Engineer: The target is holo-[acyl-carrier-protein] synthase from the Terrabacteria group: MIVGVGIDVVDIGRFAETLERTPALAERVFTPDERKRSIPSQAARFAAKEALAKALGAPVGLQWHDAEVVRDDAGRPWFSVRGTVERRCAVLGVVKVHLSLSHDAGVASAMVVLEGDGTGIDPMGHRPGAATGLRETRPPDDERSVEGTTR

The starting minibinder is: MTLEEKLKGFPKSMLRMVVQAFVNPEDEGVEVETKYEGNKQTIYIKYEEEGKRKELILYLDENKDAVDAEVKELN

Analyst: Every structure and binding outcome here is a computed prediction, with no assay behind it.

Engineer: Take M17K with V18T, both in the binder's second helix. Met17 lies against target Val29, Phe46, Lys49, Glu50 and Trp64, while Val18 grazes target Leu25. True or false: predicted binding changes very little.

Analyst: False; it deteriorates, and no reliable pose emerges. Putting a charge among those largely hydrophobic neighbours may be costly, though threonine could contribute too.

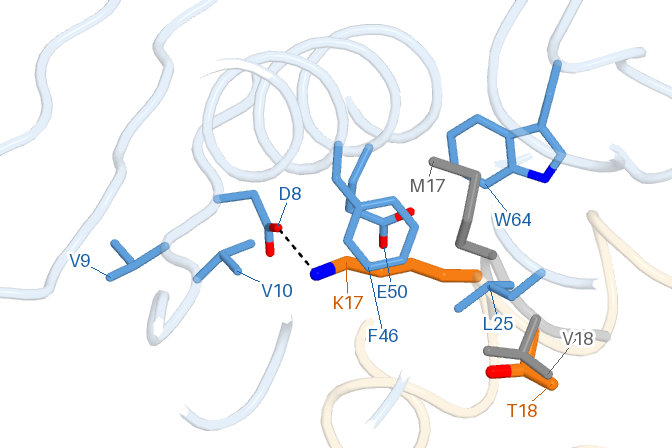
M17K and V18T near target Leu25, Phe46 and Trp64, with old side chains gray, new ones orange and target residues blue. Only one of the repeated predictions is pictured each time, with dashes for its possible hydrogen bonds; only those that persist from model to model count as bonds in the text.

Engineer: Phe22, on the same binder helix, rests on target Ala24, Leu25 and Arg28. Is the F22Y mutant predicted to be weaker or stronger?

Analyst: Neither, so the baseline stays. The pose shifts and Tyr22 keeps only the Arg28 contact. Retaining an aromatic ring may be enough.

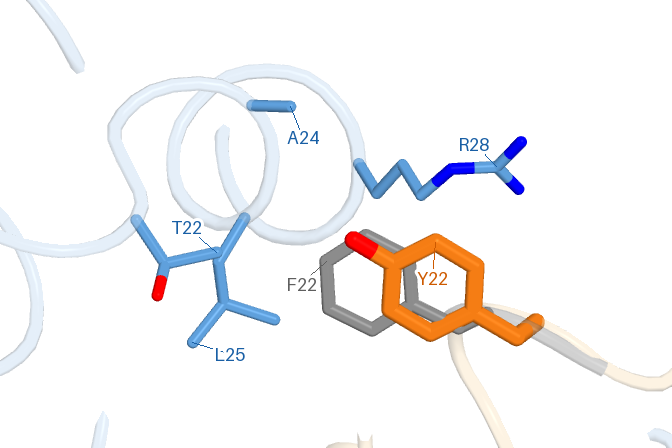
F22Y beside target Ala24, Leu25 and Arg28.

Engineer: How do P11L, A21E and F22L change predicted affinity? Besides Phe22's packing, binder loop residue Pro11 touches target Arg14, and Ala21's backbone hydrogen-bonds to target Arg28.

Analyst: They probably lower it sharply, leaving no dependable pose. Losing the aromatic ring or the loop's rigid proline could matter, but the substitutions aren't separated.

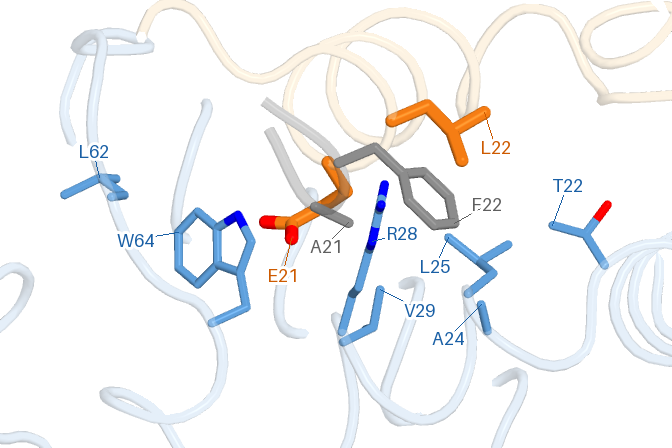
A21E and F22L near target Leu25, Arg28 and Val29.

Engineer: Next are K6L, M14A and E33A. Binder Met14 nestles against target Phe15, Thr18 and Phe46; the other two make no lasting contact. True or false: modelled binding hardly moves.

Analyst: False; it deteriorates greatly, and the placement becomes uncertain. Alanine plausibly leaves that hydrophobic patch unfilled, although the other substitutions may affect the fold.

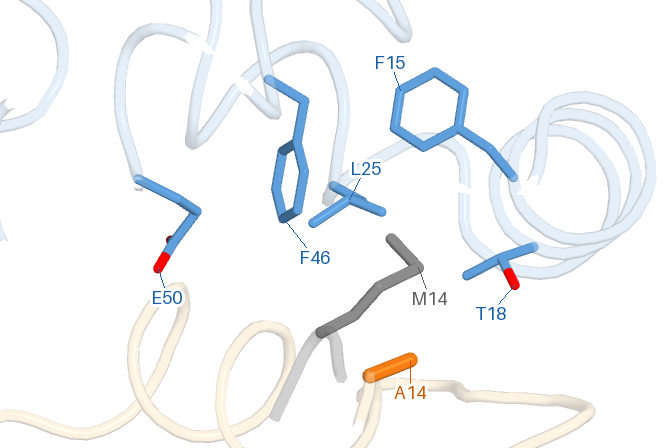
M14A facing target Phe15, Thr18 and Phe46.

Engineer: Gln41, on the binder's second strand, brushes target Ala58. Its loop residue Asp65 forms a salt bridge with target Lys54 but sits near target Asp8. Weaker or stronger in prediction with Q41K and D65N?

Analyst: Stronger, and this becomes the baseline. In a shifted pose, Lys41 hydrogen-bonds to the backbone of target Gly57 and Ala58, and Asn65 to Lys54. Lysine's reach and relief of repulsion from Asp8 may both help.

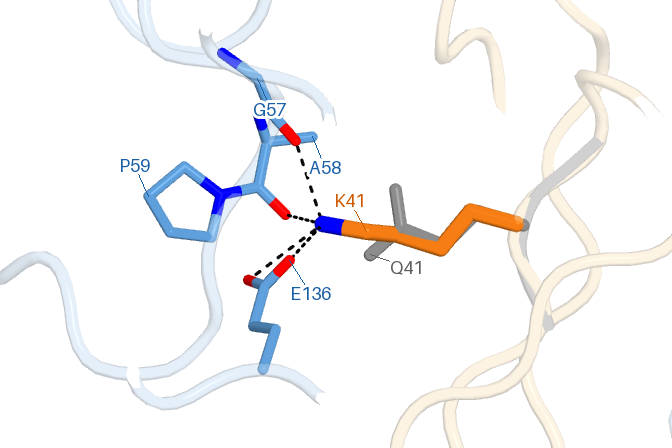
Q41K near target Gly57 and Ala58, with the old binder overlaid on the new pose.

Engineer: What do N24F, K35A and Y36R do to predicted affinity? Binder Asn24 skims target Gln63, Lys35 has no steady partner, and Tyr36 lies on target Met124 and Pro139.

Analyst: They probably leave it about unchanged, and aren't kept. Phe24 meets Gln63, Ala35 meets target Arg144, and Arg36 hydrogen-bonds to Met124's backbone. Binder Gln20 loses target Leu62 as the pose moves, so gains and losses may cancel.

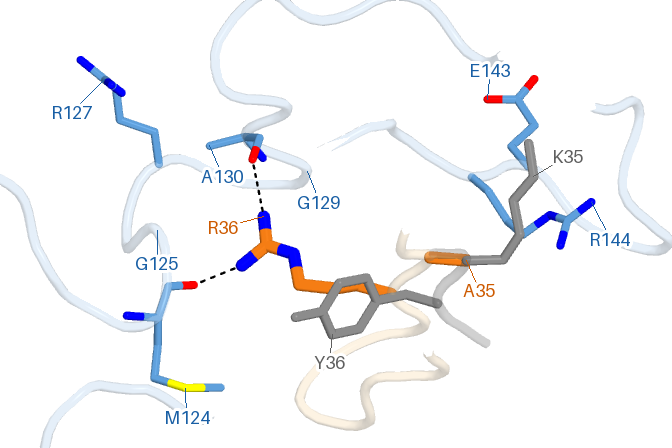
Y36R and K35A near target Met124 and Arg144.

Engineer: Consider M14F, T34V and K64G. Binder Met14 now touches target Thr18 and Phe46, Thr34 grazes target Val60, and Lys64 lies along target Lys54, Gly57 and Ala58. True or false: computed binding stays much the same.

Analyst: False; it improves, and all three join the baseline. Phe14 reaches target Val10 and Phe15 as well, Val34 settles on Val60, and Gly64 only skims Lys54. Fuller hydrophobic packing is a plausible cause, but the credit can't be divided.

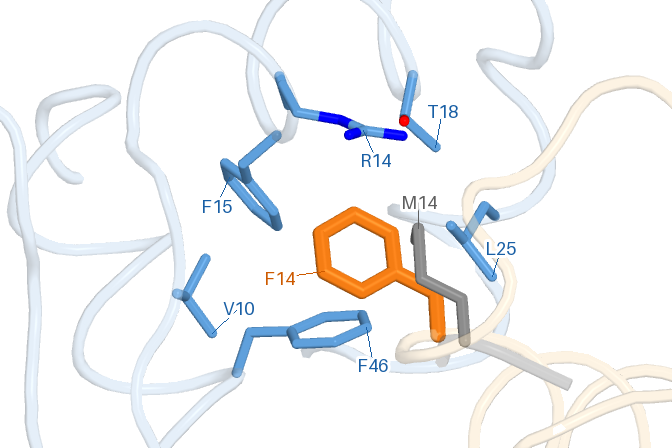
M14F among target Val10, Phe15, Thr18 and Phe46.

Engineer: Weaker or stronger, as modelled, with F22L and Y36F? Binder Phe22 covers target Ala24, Leu25 and Arg28. Tyr36 touches target Met124 and His126, hydrogen-bonding to the former's backbone.

Analyst: Much weaker, with no trustworthy pose. Both mutants containing Leu22 fare badly while tyrosine is tolerated, suggesting a need for a large ring. Losing Tyr36's hydroxyl may also count.

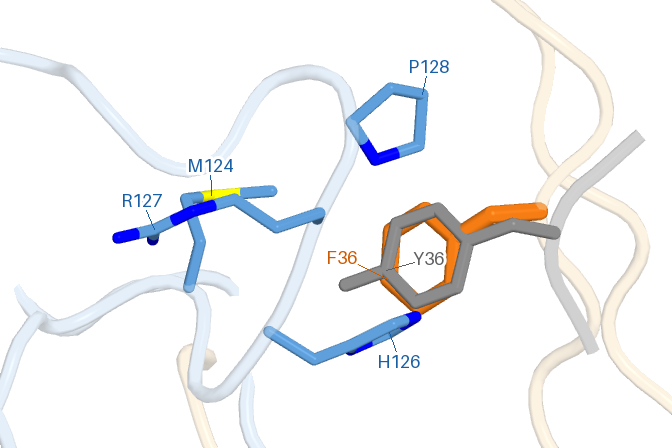
Y36F near target Met124 and His126, with the mutant overlaid on the earlier pose.

Engineer: Binder loop residue Phe10 contacts target Thr18, Thr22 and Leu25, and helical Arg16 forms a salt bridge with target Glu50. How do F10Y and R16H change expected affinity?

Analyst: They probably cut it severely, and the binder has no clear placement. Histidine is shorter and mostly neutral, so it likely can't sustain the bridge. Tyrosine's share is unknown.

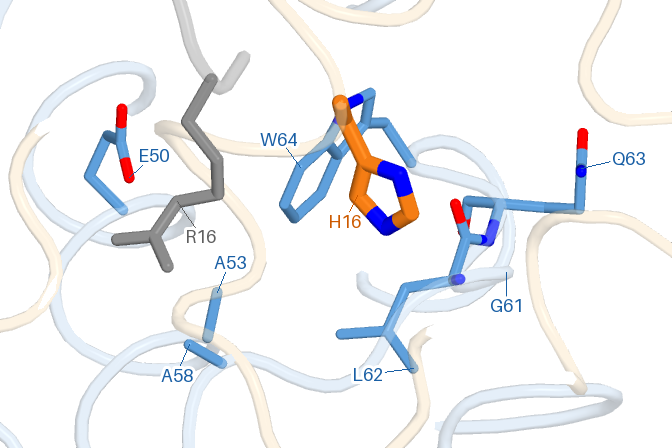
R16H near target Glu50 and Trp64, with the mutant overlaid on the earlier pose.

Engineer: Now G9E, S13E and Q20F. Binder Gly9's backbone hydrogen-bonds to target Arg21, and Ser13 grazes target Glu50. Gln20 hydrogen-bonds to target Pro59's backbone and touches target Trp64. True or false: the prediction barely changes.

Analyst: False; predicted binding improves, making this the baseline. Glu9 and Glu13 form salt bridges with target Arg21 and Arg14 respectively, while Phe20 lies against target Val60 and Trp64. Matched charges and added hydrophobic contact could each contribute.

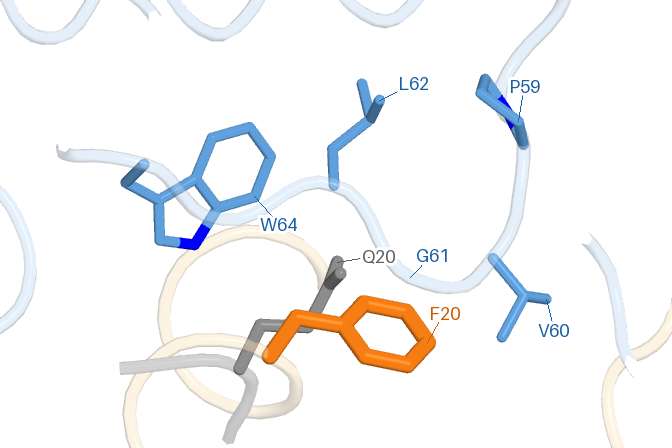
Q20F beside target Val60 and Trp64.

Engineer: Binder Arg16 pairs with target Glu50, and Asn65 hydrogen-bonds to target Lys54. Should we expect weaker or stronger binding with R16I and N65Y?

Analyst: Far weaker, by prediction. The pose shifts, Ile16 just reaches target Ala58, and Tyr65 leans on Lys54 without the hydrogen bond. Nonpolar contact seems a poor replacement beside these charged residues.

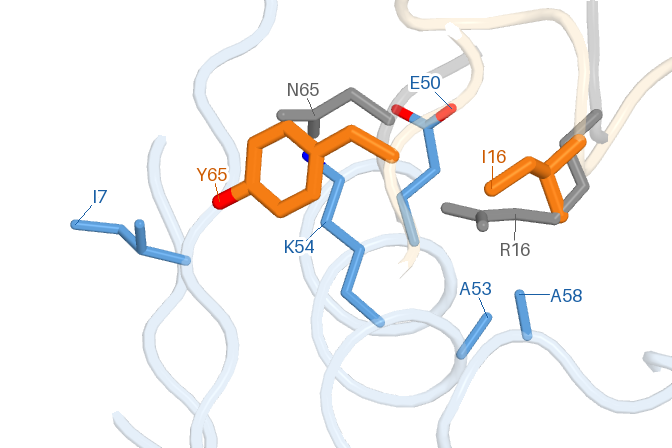
R16I and N65Y near target Glu50, Lys54 and Ala58.

Engineer: How does modelled affinity respond to D27Y, V34H and N39W? Binder Asp27 has no regular partner, Val34 lightly touches target Val60 and Glu136, and Asn39 brushes target Met124.

Analyst: It probably falls steeply, with no credible pose. Such light contacts don't explain that; the bulkier residues might disturb the binder's loops or strand.

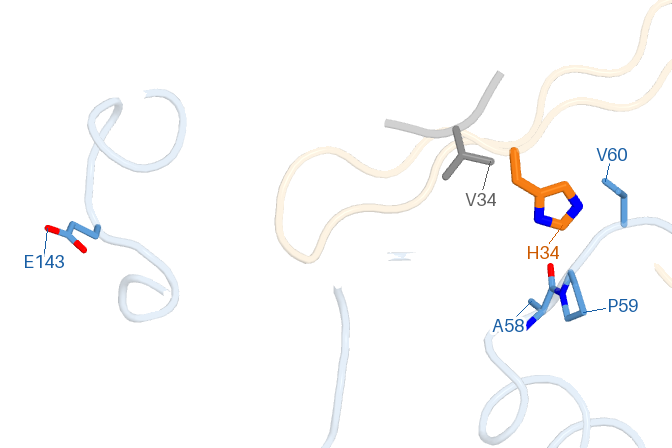
V34H near target Pro59 and Val60.

Engineer: Take E9Y, E33T and K41I. Binder Glu9 and Glu33 form salt bridges with target Arg21 and Arg135 respectively, and Lys41 bonds to the backbone of target Gly57 and Ala58. True or false: predicted binding is nearly unaffected.

Analyst: False; it deteriorates markedly. Tyr9 merely grazes Arg21, while Thr33 and Ile41 make no lasting contact. The combined loss of polar links is the likely cause.

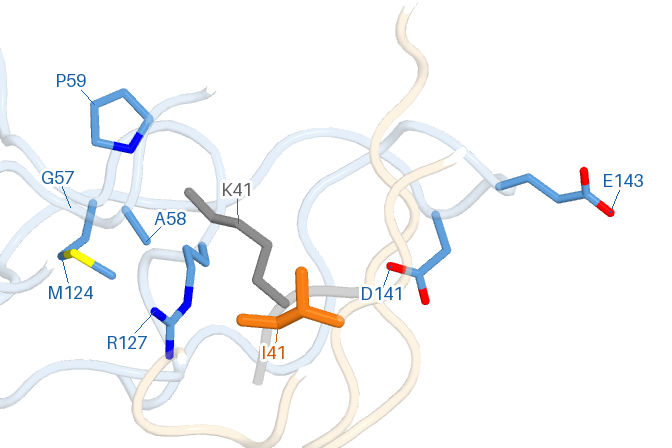
K41I near target Gly57 and Ala58.

Engineer: Binder Phe10 currently rests on target Thr18 and Thr22. Weaker or stronger in prediction with F10V alone?

Analyst: Stronger, so it enters the baseline. Val10 keeps only Thr18, but in the shifted pose binder Lys6 reaches Thr22, and binder Arg16 gains target Ala53 and Trp64. The smaller side chain may let its neighbours seat better.

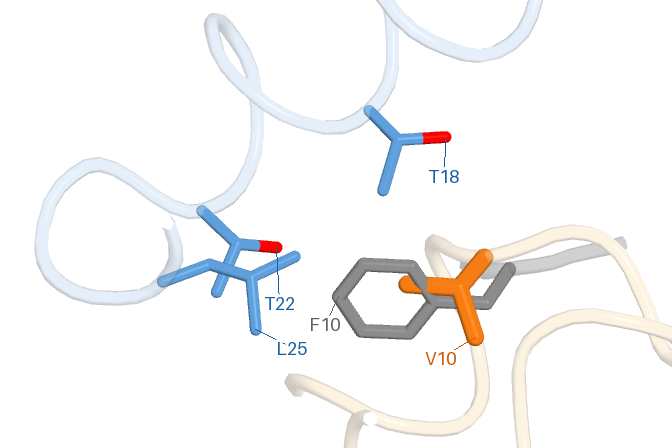
F10V beside target Thr18, Thr22 and Leu25.

Engineer: What about K6F with K41R? Lys6, in the binder's first helix, touches target Thr22, and Lys41 holds the backbone of target Gly57 and Ala58. How does expected affinity change?

Analyst: It probably drops a long way, although both new residues keep those contacts. Binder Arg16 loses target Ala53 and Trp64, and binder Phe22 loses target Thr22, but the local contacts don't show why.

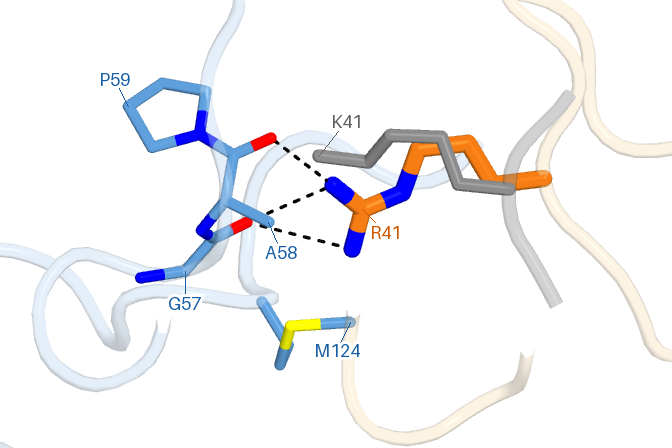
K41R beside target Gly57 and Ala58.

Engineer: Try R16W, F22H and G64S. Binder Arg16 engages target Glu50, Ala53 and Trp64; Phe22 covers target Thr22, Ala24, Leu25 and Arg28; Gly64 skims target Lys54 and Ala58. True or false: computed binding changes little.

Analyst: False; it deteriorates heavily. Trp16 touches target Ala58 and Trp64 but forfeits the salt bridge, His22 has no stable contact, and Ser64 behaves like the glycine. The lost charge and the smaller, more polar ring are both suspects.

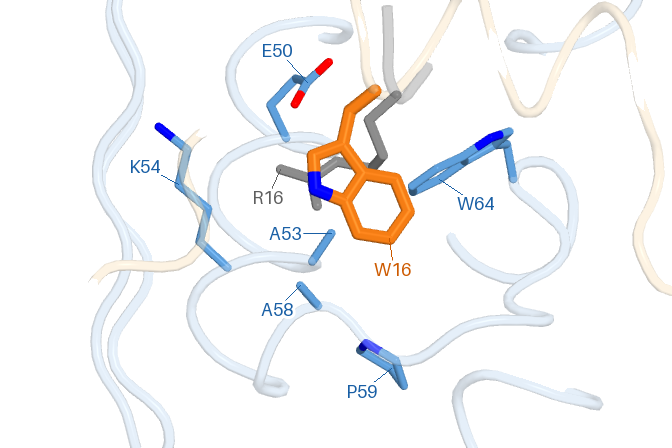
R16W near target Glu50, Ala58 and Trp64.

Engineer: Binder Val18 touches target Leu25, and Ala21's backbone bonds to target Arg28. Is the mutant with V18F and A21I predicted to be weaker or stronger?

Analyst: Much weaker. Phe18 adds target Thr18 and Thr22, and Ile21 packs against target Arg28, Val29 and Trp64. Yet the pose moves, and binder Lys6, Val10 and Arg16 each lose a contact. The extra bulk may push the helix out of its seat.

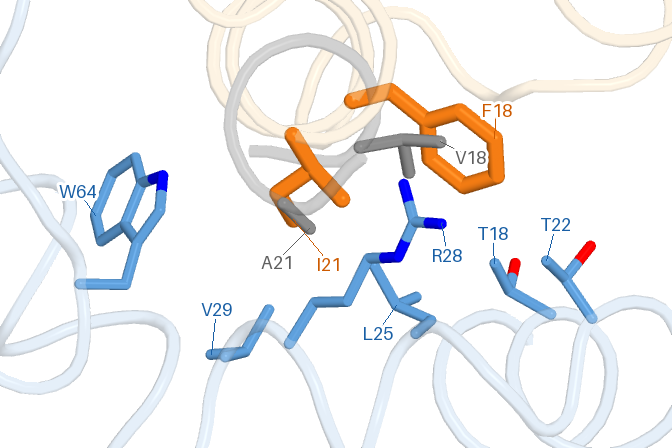
A21I and V18F near target Leu25, Arg28 and Trp64.

Engineer: Pro25, in the loop after the binder's second helix, sits on target Val60 and Gly61. How does P25A change predicted affinity?

Analyst: It probably lowers it greatly. Ala25 leaves both partners and only brushes target Arg28 as the binder shifts. Proline likely supplies both a packing surface and a stiffer loop.

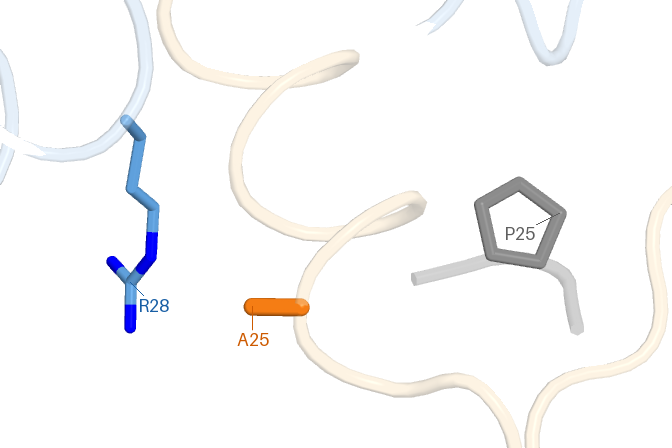
P25A near target Arg28, with the old binder overlaid on the new pose.

Engineer: Which design comes out best overall?

Analyst: The one carrying G9E, F10V, S13E, M14F, Q20F, T34V, Q41K, K64G and D65N. It is predicted to bind far better than the start, with a confidently modelled interface: MTLEEKLKEVPKEFLRMVVFAFVNPEDEGVEVEVKYEGNKKTIYIKYEEEGKRKELILYLDENGNAVDAEVKELN

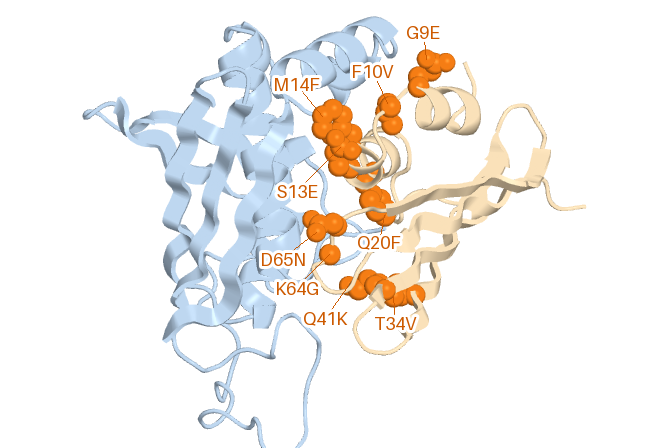
The final complex, with the target pale blue, the binder pale orange and side chains that differ from the start as orange spheres.

Engineer: What does this target want from a binder?

Analyst: The predictions favor a hydrophobic face on the binder's second helix: Phe14 against target Phe15 and Phe46, Met17 between target Phe46 and Trp64, Phe20 on target Val60 and Trp64, and a large aromatic at 22 by target Arg28. Around it, they favor Glu13 for target Arg14, Arg16 for target Glu50, Lys41 for the backbone of target Gly57 and Ala58, and neutral Asn65 for target Lys54.

The clearest single-substitution evidence supports valine over phenylalanine at binder position 10, and keeping Pro25. Mutants with several substitutions argue, less directly, against charging position 17, shrinking 14 or 22, replacing Arg16, and enlarging 18 and 21 together. Added contacts appear to help only when the rest of the binder stays well seated.